Q: The target is a response regulator from Methanobrevibacter, possibly one domain of it: MNERILIVEDEAITALDLKYSLEELGYEIVDTVDTGQAAIDTAAEKTPDVVLMDIKLKGDMEGIEAAEVISEWHIPIIYLTANTDAATFEKSNIKGSYGFVSKPYDINKLDKTLKITINRARLEEKKLNDASGFTK

The starting nanobody, numbered sequentially: EVQLVESGGGQVETGGSLRLSCQASGSDFRPLIEAWFRQRPGKEREFVATITVIPGTITYGSSVKGRFTISRDNAKSTVYLQMNSLKPEDTAVYYCYAKYFKLASWGQGTQVTVSS

Computed backbone of the complex, before any changes:
Amino acid sequence: MNERILIVEDEAITALDLKYSLEELGYEIVDTVDTGQAAIDTAAEKTPDVVLMDIKLKGDMEGIEAAEVISEWHIPIIYLTANTDAATFEKSNIKGSYGFVSKPYDINKLDKTLKITINRARLEEKKLNDASGFTK
Amino acid sequence: EVQLVESGGGQVETGGSLRLSCQASGSDFRPLIEAWFRQRPGKEREFVATITVIPGTITYGSSVKGRFTISRDNAKSTVYLQMNSLKPEDTAVYYCYAKYFKLASWGQGTQVTVSS
């Protein structure tokens, strides 16, 4: 089964490099978008397994704001960060399963983080489904 | 198969109010997430508001915060968008969205037109 990834990155060369590298590893890239609004809309439309989200995006909506909406939808987020902002991240009010990868990426660390984050999110979804009482 | 049906759209003057409704039809569909989006003329579709059924968290887009209110009537399986202090830039087709895990549905949209 190919895990489905939405890439949110406003640096076009970086987005293409991510897409190529992740497709080589067997992931499906459902889209690459460059704004927070496009990220929210595409996450709603395509229902990815995970979103790779750059913290800093151009436009009216920061990546962290888009991630707050998307994470409420039980879609896990992996944040792509500049290496100096990890502590700022820890103060974010993001819910659910998430991960972090520093830029520039180590593709092997990214792959490991993707597997862990997606699996954790799937277990949480199964637990929520069992608890939601999809009994009659 | 779930169908979402919006109602309550129409024409209103600047400063007025409208209340949109979205009702799900289909057997036993119980979304965990509901939202409103809109598409303004010549623009991409944009997020307006979302409400989760559990725990009931609400989030708004910045352009509507303070003017719009999303709410849910669990007994009627209906989601509302109360739109107050309407401006011409709120003119758009408004779409209801609902999600239960991987199952997602969109409404057909309802037109809101705010005249000067």
């Amino acid at each position: 089964m190919n895990e489905r990834i939405l890439i949110v990155e406003d640096e076009a060369i970086t987005a293409l490099d991510l897409k190529y590298s992740l497709e080589e590893l067997g992931y499906e890239i459902v889209d690459t978008v460059d704004t927070g609004q496009a990220a929210i809309d595409t996450a709603a439309e395509k229902t990815p397994d995970v979103v790779l989200m750059d913290i800093k995006l151009k436009g009216d909506m920061e990546g962290i704001e888009a991630a707050e909406v998307i994470s409420e939808w039980h879609i896990p987020i992996i944040y792509l960060t500049a290496n100096t902002d990890a502590a700022t991240f820890e103060k974010s009010n993001i819910k659910g399963s998430y991960g972090f990868v520093s830029k520039p990426y180590d593709i092997n660390k990214l792959d490991k983080t993707l597997k862990i984050t997606i699996n954790r999110a799937r277990l949480e979804e199964k637990k929520l489904n069992d608890a939601s009482g999809f009994t009659k | 198969e779930v169908q979402l049906v919006e109602s309550g759209g129409g024409q209103v003057e600047t400063g007025g109010s409208l209340r949109l409704s979205c009702q799900a039809s289909g057997s036993d569909f119980r979304p965990l997430i509901e939202a409103w989006f809109r598409q303004r003329p010549g623009k991409e579709r944009e997020f307006v508001a979302t409400i989760t059924v559990i725990p009931g968290t609400i989030t708004y887009g910045s352009s509507v915060k303070g003017r719009f209110t999303i709410s849910r009537d669990n007994a009627k399986s209906t989601v509302y968008l109360q739109m107050n202090s309407l401006k011409p830039e709120d003119t758009a087709v408004y779409y209801c969205y609902a999600k239960y895990f991987k199952l997602a549905s969109w409404g057909q949209g309802t037109q809101v037109t705010v005249s000067s």

A: All structures and binding outcomes here are predicted rather than measured.

Q: Could mutating T to S at position 50, Y to D at 97 and F to L at 101 tighten the binder's hold?

A: No, the predicted hold is far looser, with no reliable pose. Originally, binder T50 hydrogen-bonds to target W73, Y97 to target A44's backbone, and F101 rests against target E125 and N129. Aspartate probably cannot replace tyrosine's reach, but the three effects are inseparable.

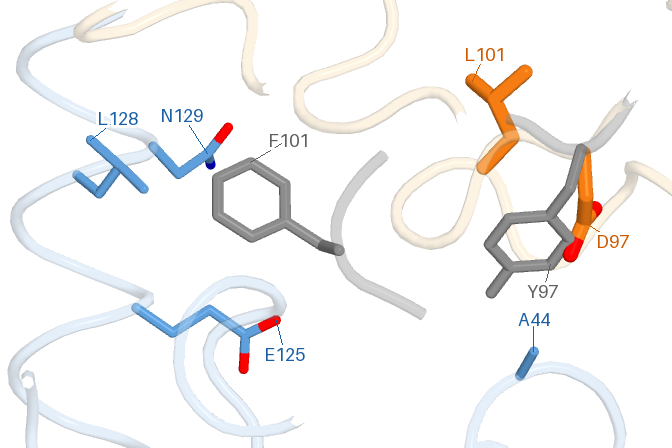
F101L and Y97D on the earlier pose near target A44, E125 and N129, with old side chains gray, new ones orange and target residues blue. These views use one predicted model apiece and draw its polar contacts as dashes; some don't hold up in repeat predictions, and the text doesn't count them.

Q: Does the variant with T to S at position 52 and V to S at 53 retain less affinity than the starting template?

A: Yes, far less is predicted. In CDR2, S52 only grazes target E72, where threonine packed, and position 53 has no steady partner either way. Binder Y100 loses its hydrogen bond to target N129, and K102 its salt bridge to target D49, possibly the greater costs.

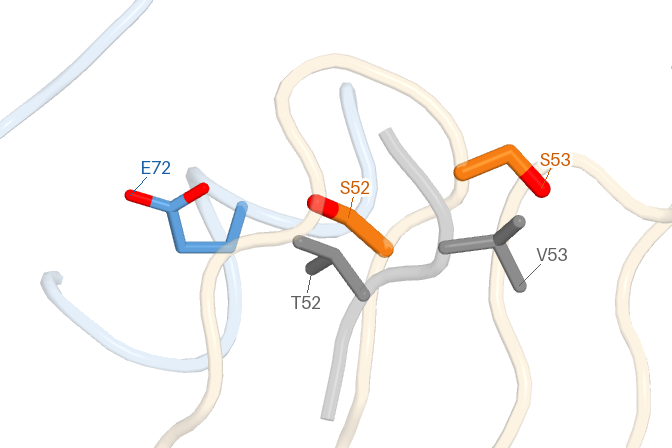
T52S and V53S near target E72.

Q: True or false: L to Q at position 32, Y to G at 100 and A to E at 104 would boost affinity.

A: False; predicted affinity drops sharply, leaving no dependable pose. Binder L32 lies against target L128 in the template, and Y100 against target F134, so hydrophobic contact may be lost. E104 also brings negative charge toward an acidic surface.

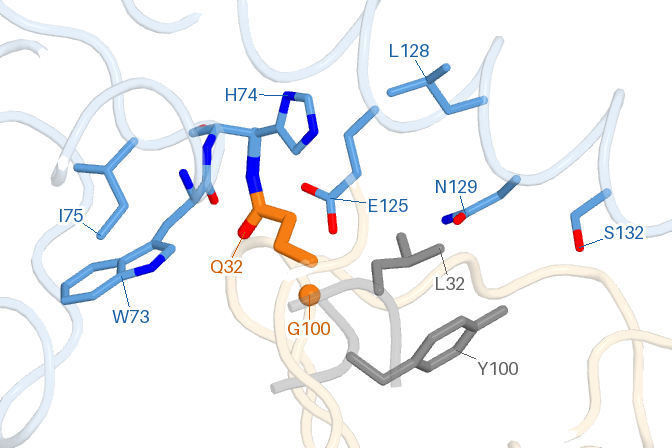
L32Q and Y100G near target L128 and N129.

Q: How do T to S at position 52, K to I at 99 and A to K at 104 compare with the template?

A: This variant probably outperforms it and becomes the template. In CDR3, I99 packs against target W73, replacing lysine's backbone hydrogen bond. K104 reaches much farther than alanine, bonding to target E45's backbone and contacting E45 and T47. Both plausibly help, while S52 again only grazes target E72.

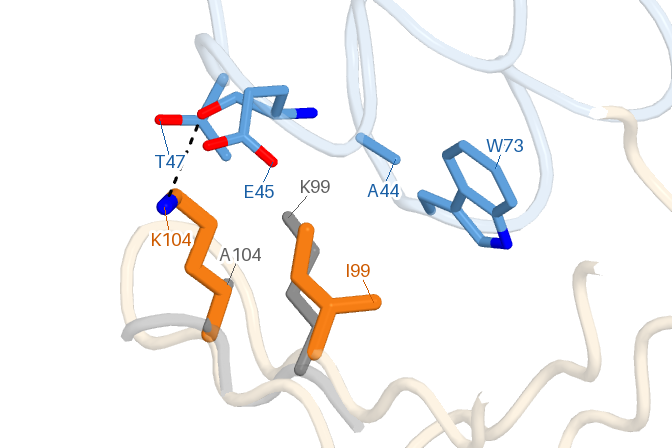
A104K and K99I near target E45, T47 and W73.

Q: Could S to N at position 52 and I to D at 99 give a tighter hold?

A: No, a much looser one is expected, and no clear pose emerges. Aspartate substitutes a charge for the hydrophobic side chain against target W73, a likely penalty, though N52 may contribute.

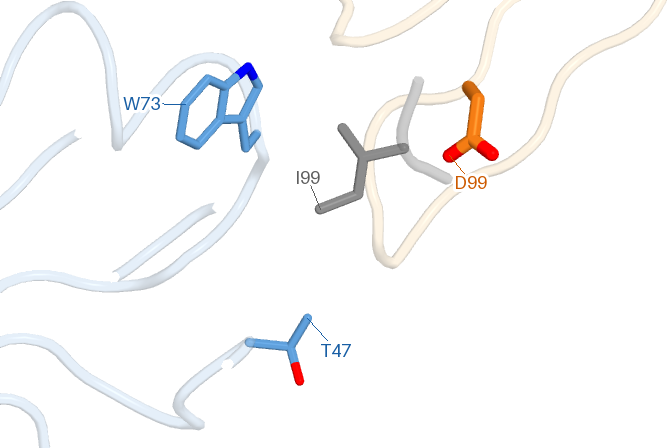
I99D near target T47 and W73.

Q: Does P to M at position 31 with T to I at 50 leave less affinity?

A: Yes, much less in the prediction. M31 mostly loses proline's contact with target F134. I50 packs against target V69 and W73 but cannot keep threonine's hydrogen bond to W73, and binder R45 loses its salt bridge to target D41. The added packing apparently fails to compensate.

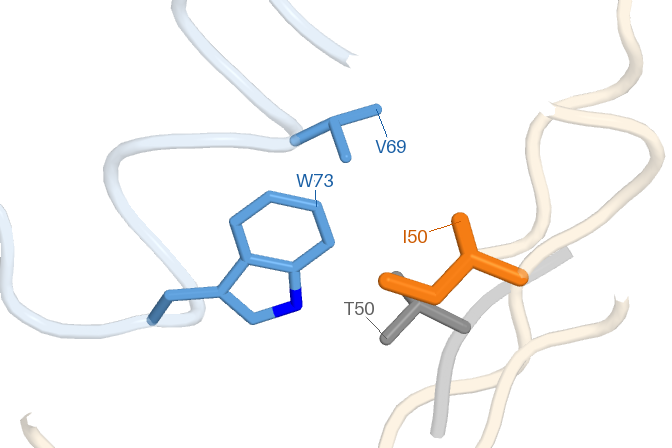
T50I near target V69 and W73.

Q: True or false: R to Y at position 30 and I to L at 33 would raise affinity.

A: False; computed affinity falls steeply, without a trustworthy pose. In the template, these CDR1 residues contact target F134 and W73 respectively. Leucine's different branching might fit poorly, or tyrosine might be responsible.

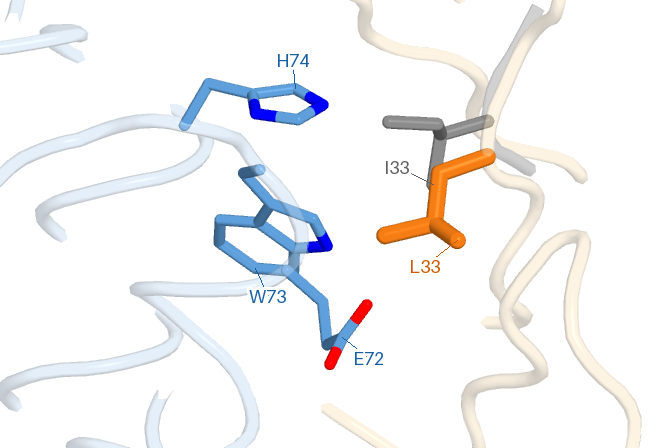
I33L near target E72, W73 and H74.

Q: How should I rate I to N at position 33 with V to S at 53?

A: It probably beats the template, and both mutations carry forward. N33 keeps the contact with target W73 and adds a hydrogen bond to target E72's backbone, which isoleucine's side chain cannot make. Binder F47 gains a backbone bond to target D41. S53 has no steady partner, so N33 is the likelier contributor.

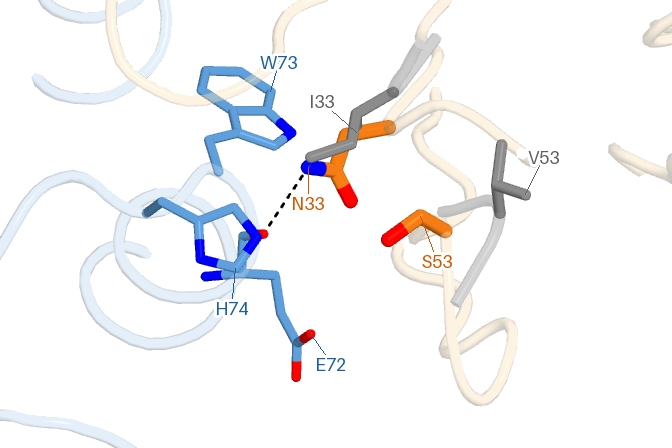
I33N and V53S near target E72, W73 and H74.

Q: Could N to Y at position 33, T to Q at 59 and F to N at 101 strengthen the hold?

A: No, it is predicted to weaken greatly, with no convincing pose. Tyrosine may be too bulky for N33's place beside target W73. Binder T59 sits on target E65 and V69, and F101 spans target H74, E124, E125 and L128, a patch asparagine probably cannot cover.

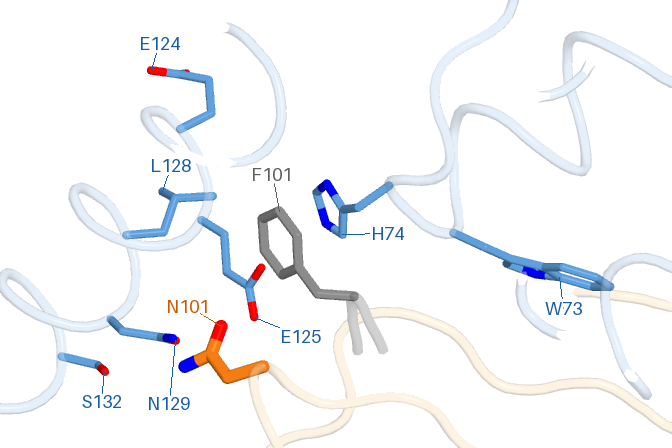
F101N on the earlier pose near target H74, E124, E125 and L128.

Q: Is affinity lower with S to D at position 52, Y to L at 97 and Y to N at 100?

A: Yes, far lower by prediction, and the pose is unresolved. Leucine cannot reproduce Y97's hydrogen bond to target A44 and may pack less well against W73. Binder S52 and Y100, which contact target E72 and H74, change too, so the cause is uncertain.

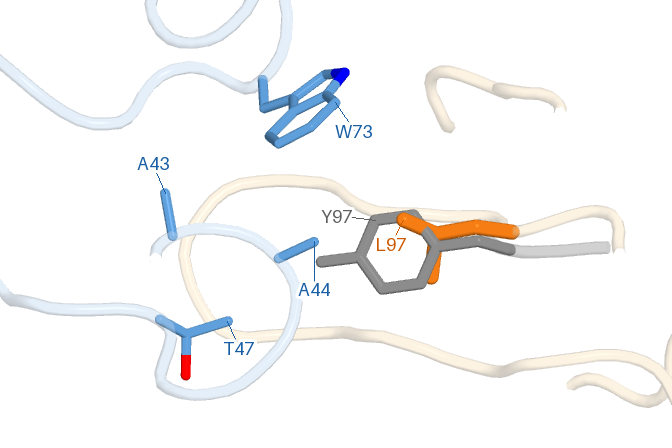
Y97L near target A44 and W73.

Q: True or false: T to G at position 59 and F to M at 101 would boost affinity.

A: False; predicted affinity stays about level, and the template stands. G59 gives up target E65 and V69, while M101 contacts target E125 and N129 and forms a backbone hydrogen bond with E125. The pose shifts, restoring binder R45's salt bridge to target D41, which may offset the losses.

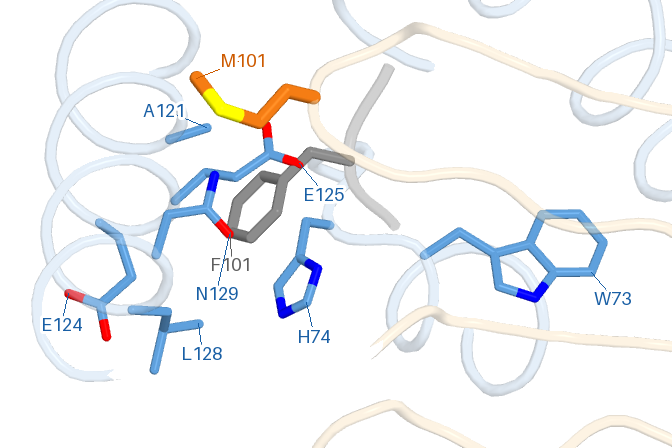
F101M near target E125 and N129.

Q: How do R to G at position 30, S to T at 52 and K to G at 102 fare?

A: They probably underperform the template. Binder R30 had little contact, and T52 packs against target E72 as serine does. G102 forfeits the salt bridge to target D49, a plausible cost, and binder N33 also loses its contacts with target E72 and W73.

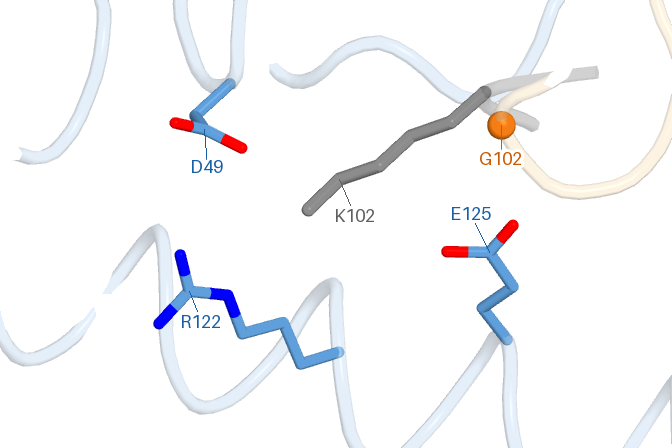
K102G near target D49 and E125.

Q: Could F to Y at position 101 and K to G at 104 tighten the hold?

A: No, the modelled hold is far looser. Y101 keeps most of phenylalanine's contacts, but G104 loses both the bond to target E45's backbone and the contact with T47. That points toward the missing lysine, although tyrosine's hydroxyl could also matter.

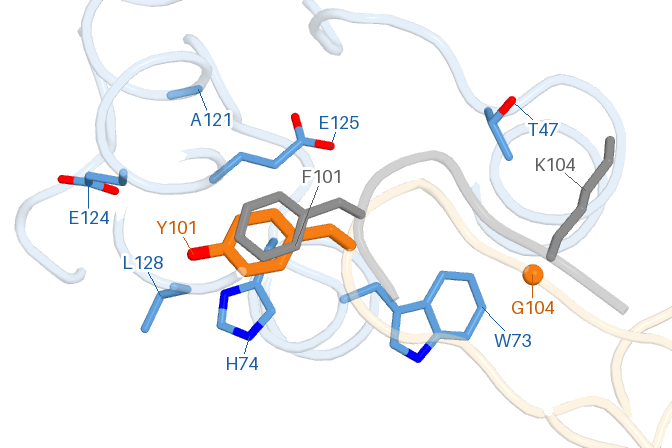
F101Y and K104G near target T47, H74, E125 and L128.

Q: Does S to D at position 52 with I to L at 99 retain less affinity?

A: No, about the same is expected. L99 still packs against target W73, suggesting either hydrophobic residue serves. D52 sits near the like charge of target E72, but the pose shifts and binder R45 regains target D41, perhaps balancing the repulsion.

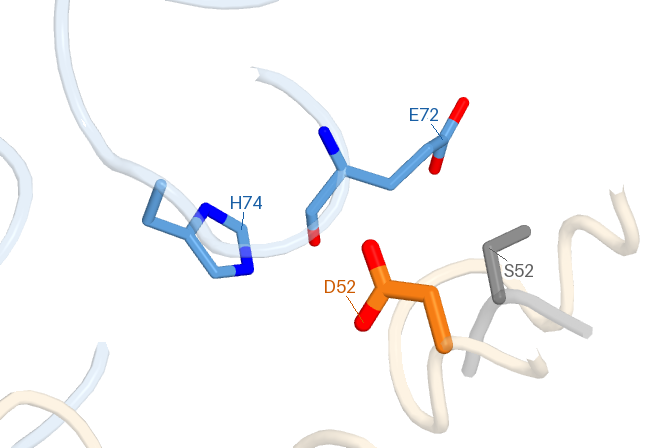
S52D near target E72 and H74.

Q: True or false: R to S at position 30 and Y to N at 100 would increase affinity.

A: False; computed affinity is roughly unchanged. Neither new residue keeps a steady contact, and binder K102 loses its bridge to target D49 as the pose shifts. Since D52 and N100 are each tolerated in other company, L97 becomes the main suspect in the variant combining all three.

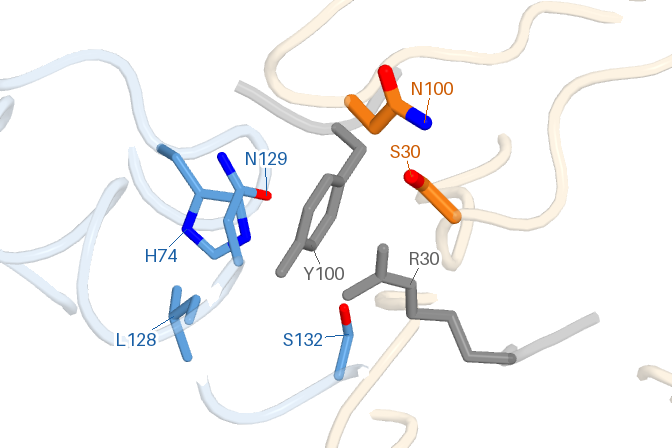
Y100N and R30S near target H74 and N129.

Q: How do R to L at position 30, T to Y at 59 and Y to N at 100 compare?

A: They probably match the template. L30 and N100 make no steady contact, while the larger Y59 lies across target E68, V69 and E72. Binder N33 loses its hydrogen bond to E72, so gains and losses may cancel.

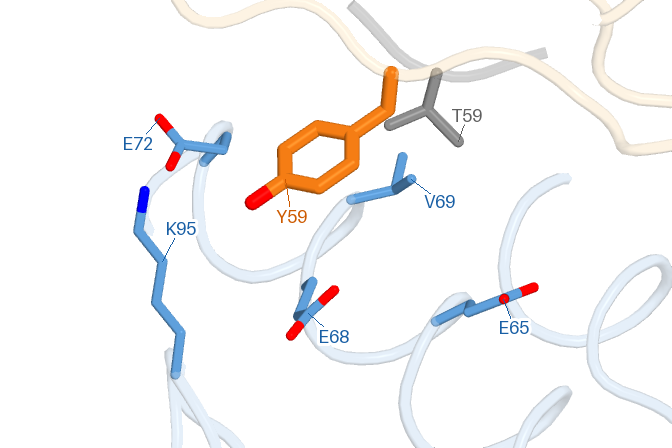
T59Y near target E68, V69 and E72.

Q: Could A to Y at position 35, S to E at 52 and K to R at 102 give a tighter hold?

A: No, a far looser one is predicted, with no credible pose. Binder A35 just brushes target W73, so tyrosine may crowd it, and E52 may repel target E72. Arginine keeps the charge that pairs with target D49, but its effect is not isolated.

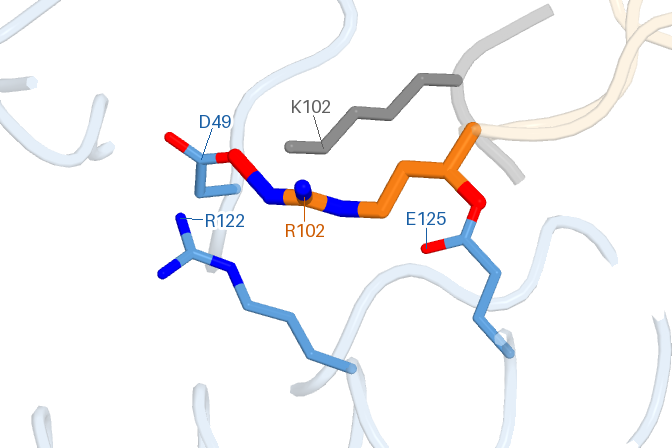
K102R near target D49, R122 and E125.

Q: Which design is best overall?

A: The template carrying N33, S52, S53, I99 and K104, predicted to bind better than the start, with a confident interface: EVQLVESGGGQVETGGSLRLSCQASGSDFRPLNEAWFRQRPGKEREFVATISSIPGTITYGSSVKGRFTISRDNAKSTVYLQMNSLKPEDTAVYYCYAIYFKLKSWGQGTQVTVSS

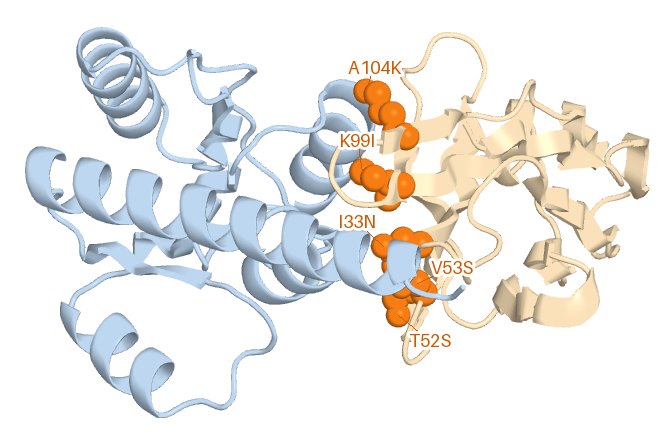
The final complex, target pale blue and binder pale orange, with side chains changed from the start as orange spheres.

Q: What does this target want from a binder?

A: The predictions favor surrounding target W73 with binder F37, Y97, an aliphatic residue at 99, and small hydrogen-bonding residues at 33 and 50. Tyrosine at 97 also bonds to target A44, framework F47 and W106 cover the helix around it, and phenylalanine or methionine suits 101, beside target E125.

Positive side chains suit the acidic rim: binder R45, K65 and K102 pair with target E45, E65 and D49, while K104 reaches target E45's backbone. Positions 30, 59 and 100 appear more forgiving.

The predictions discourage aspartate at 97 or 99, tyrosine at 33 or 35, and glycine at 102 or 104, though each appears only alongside other mutations.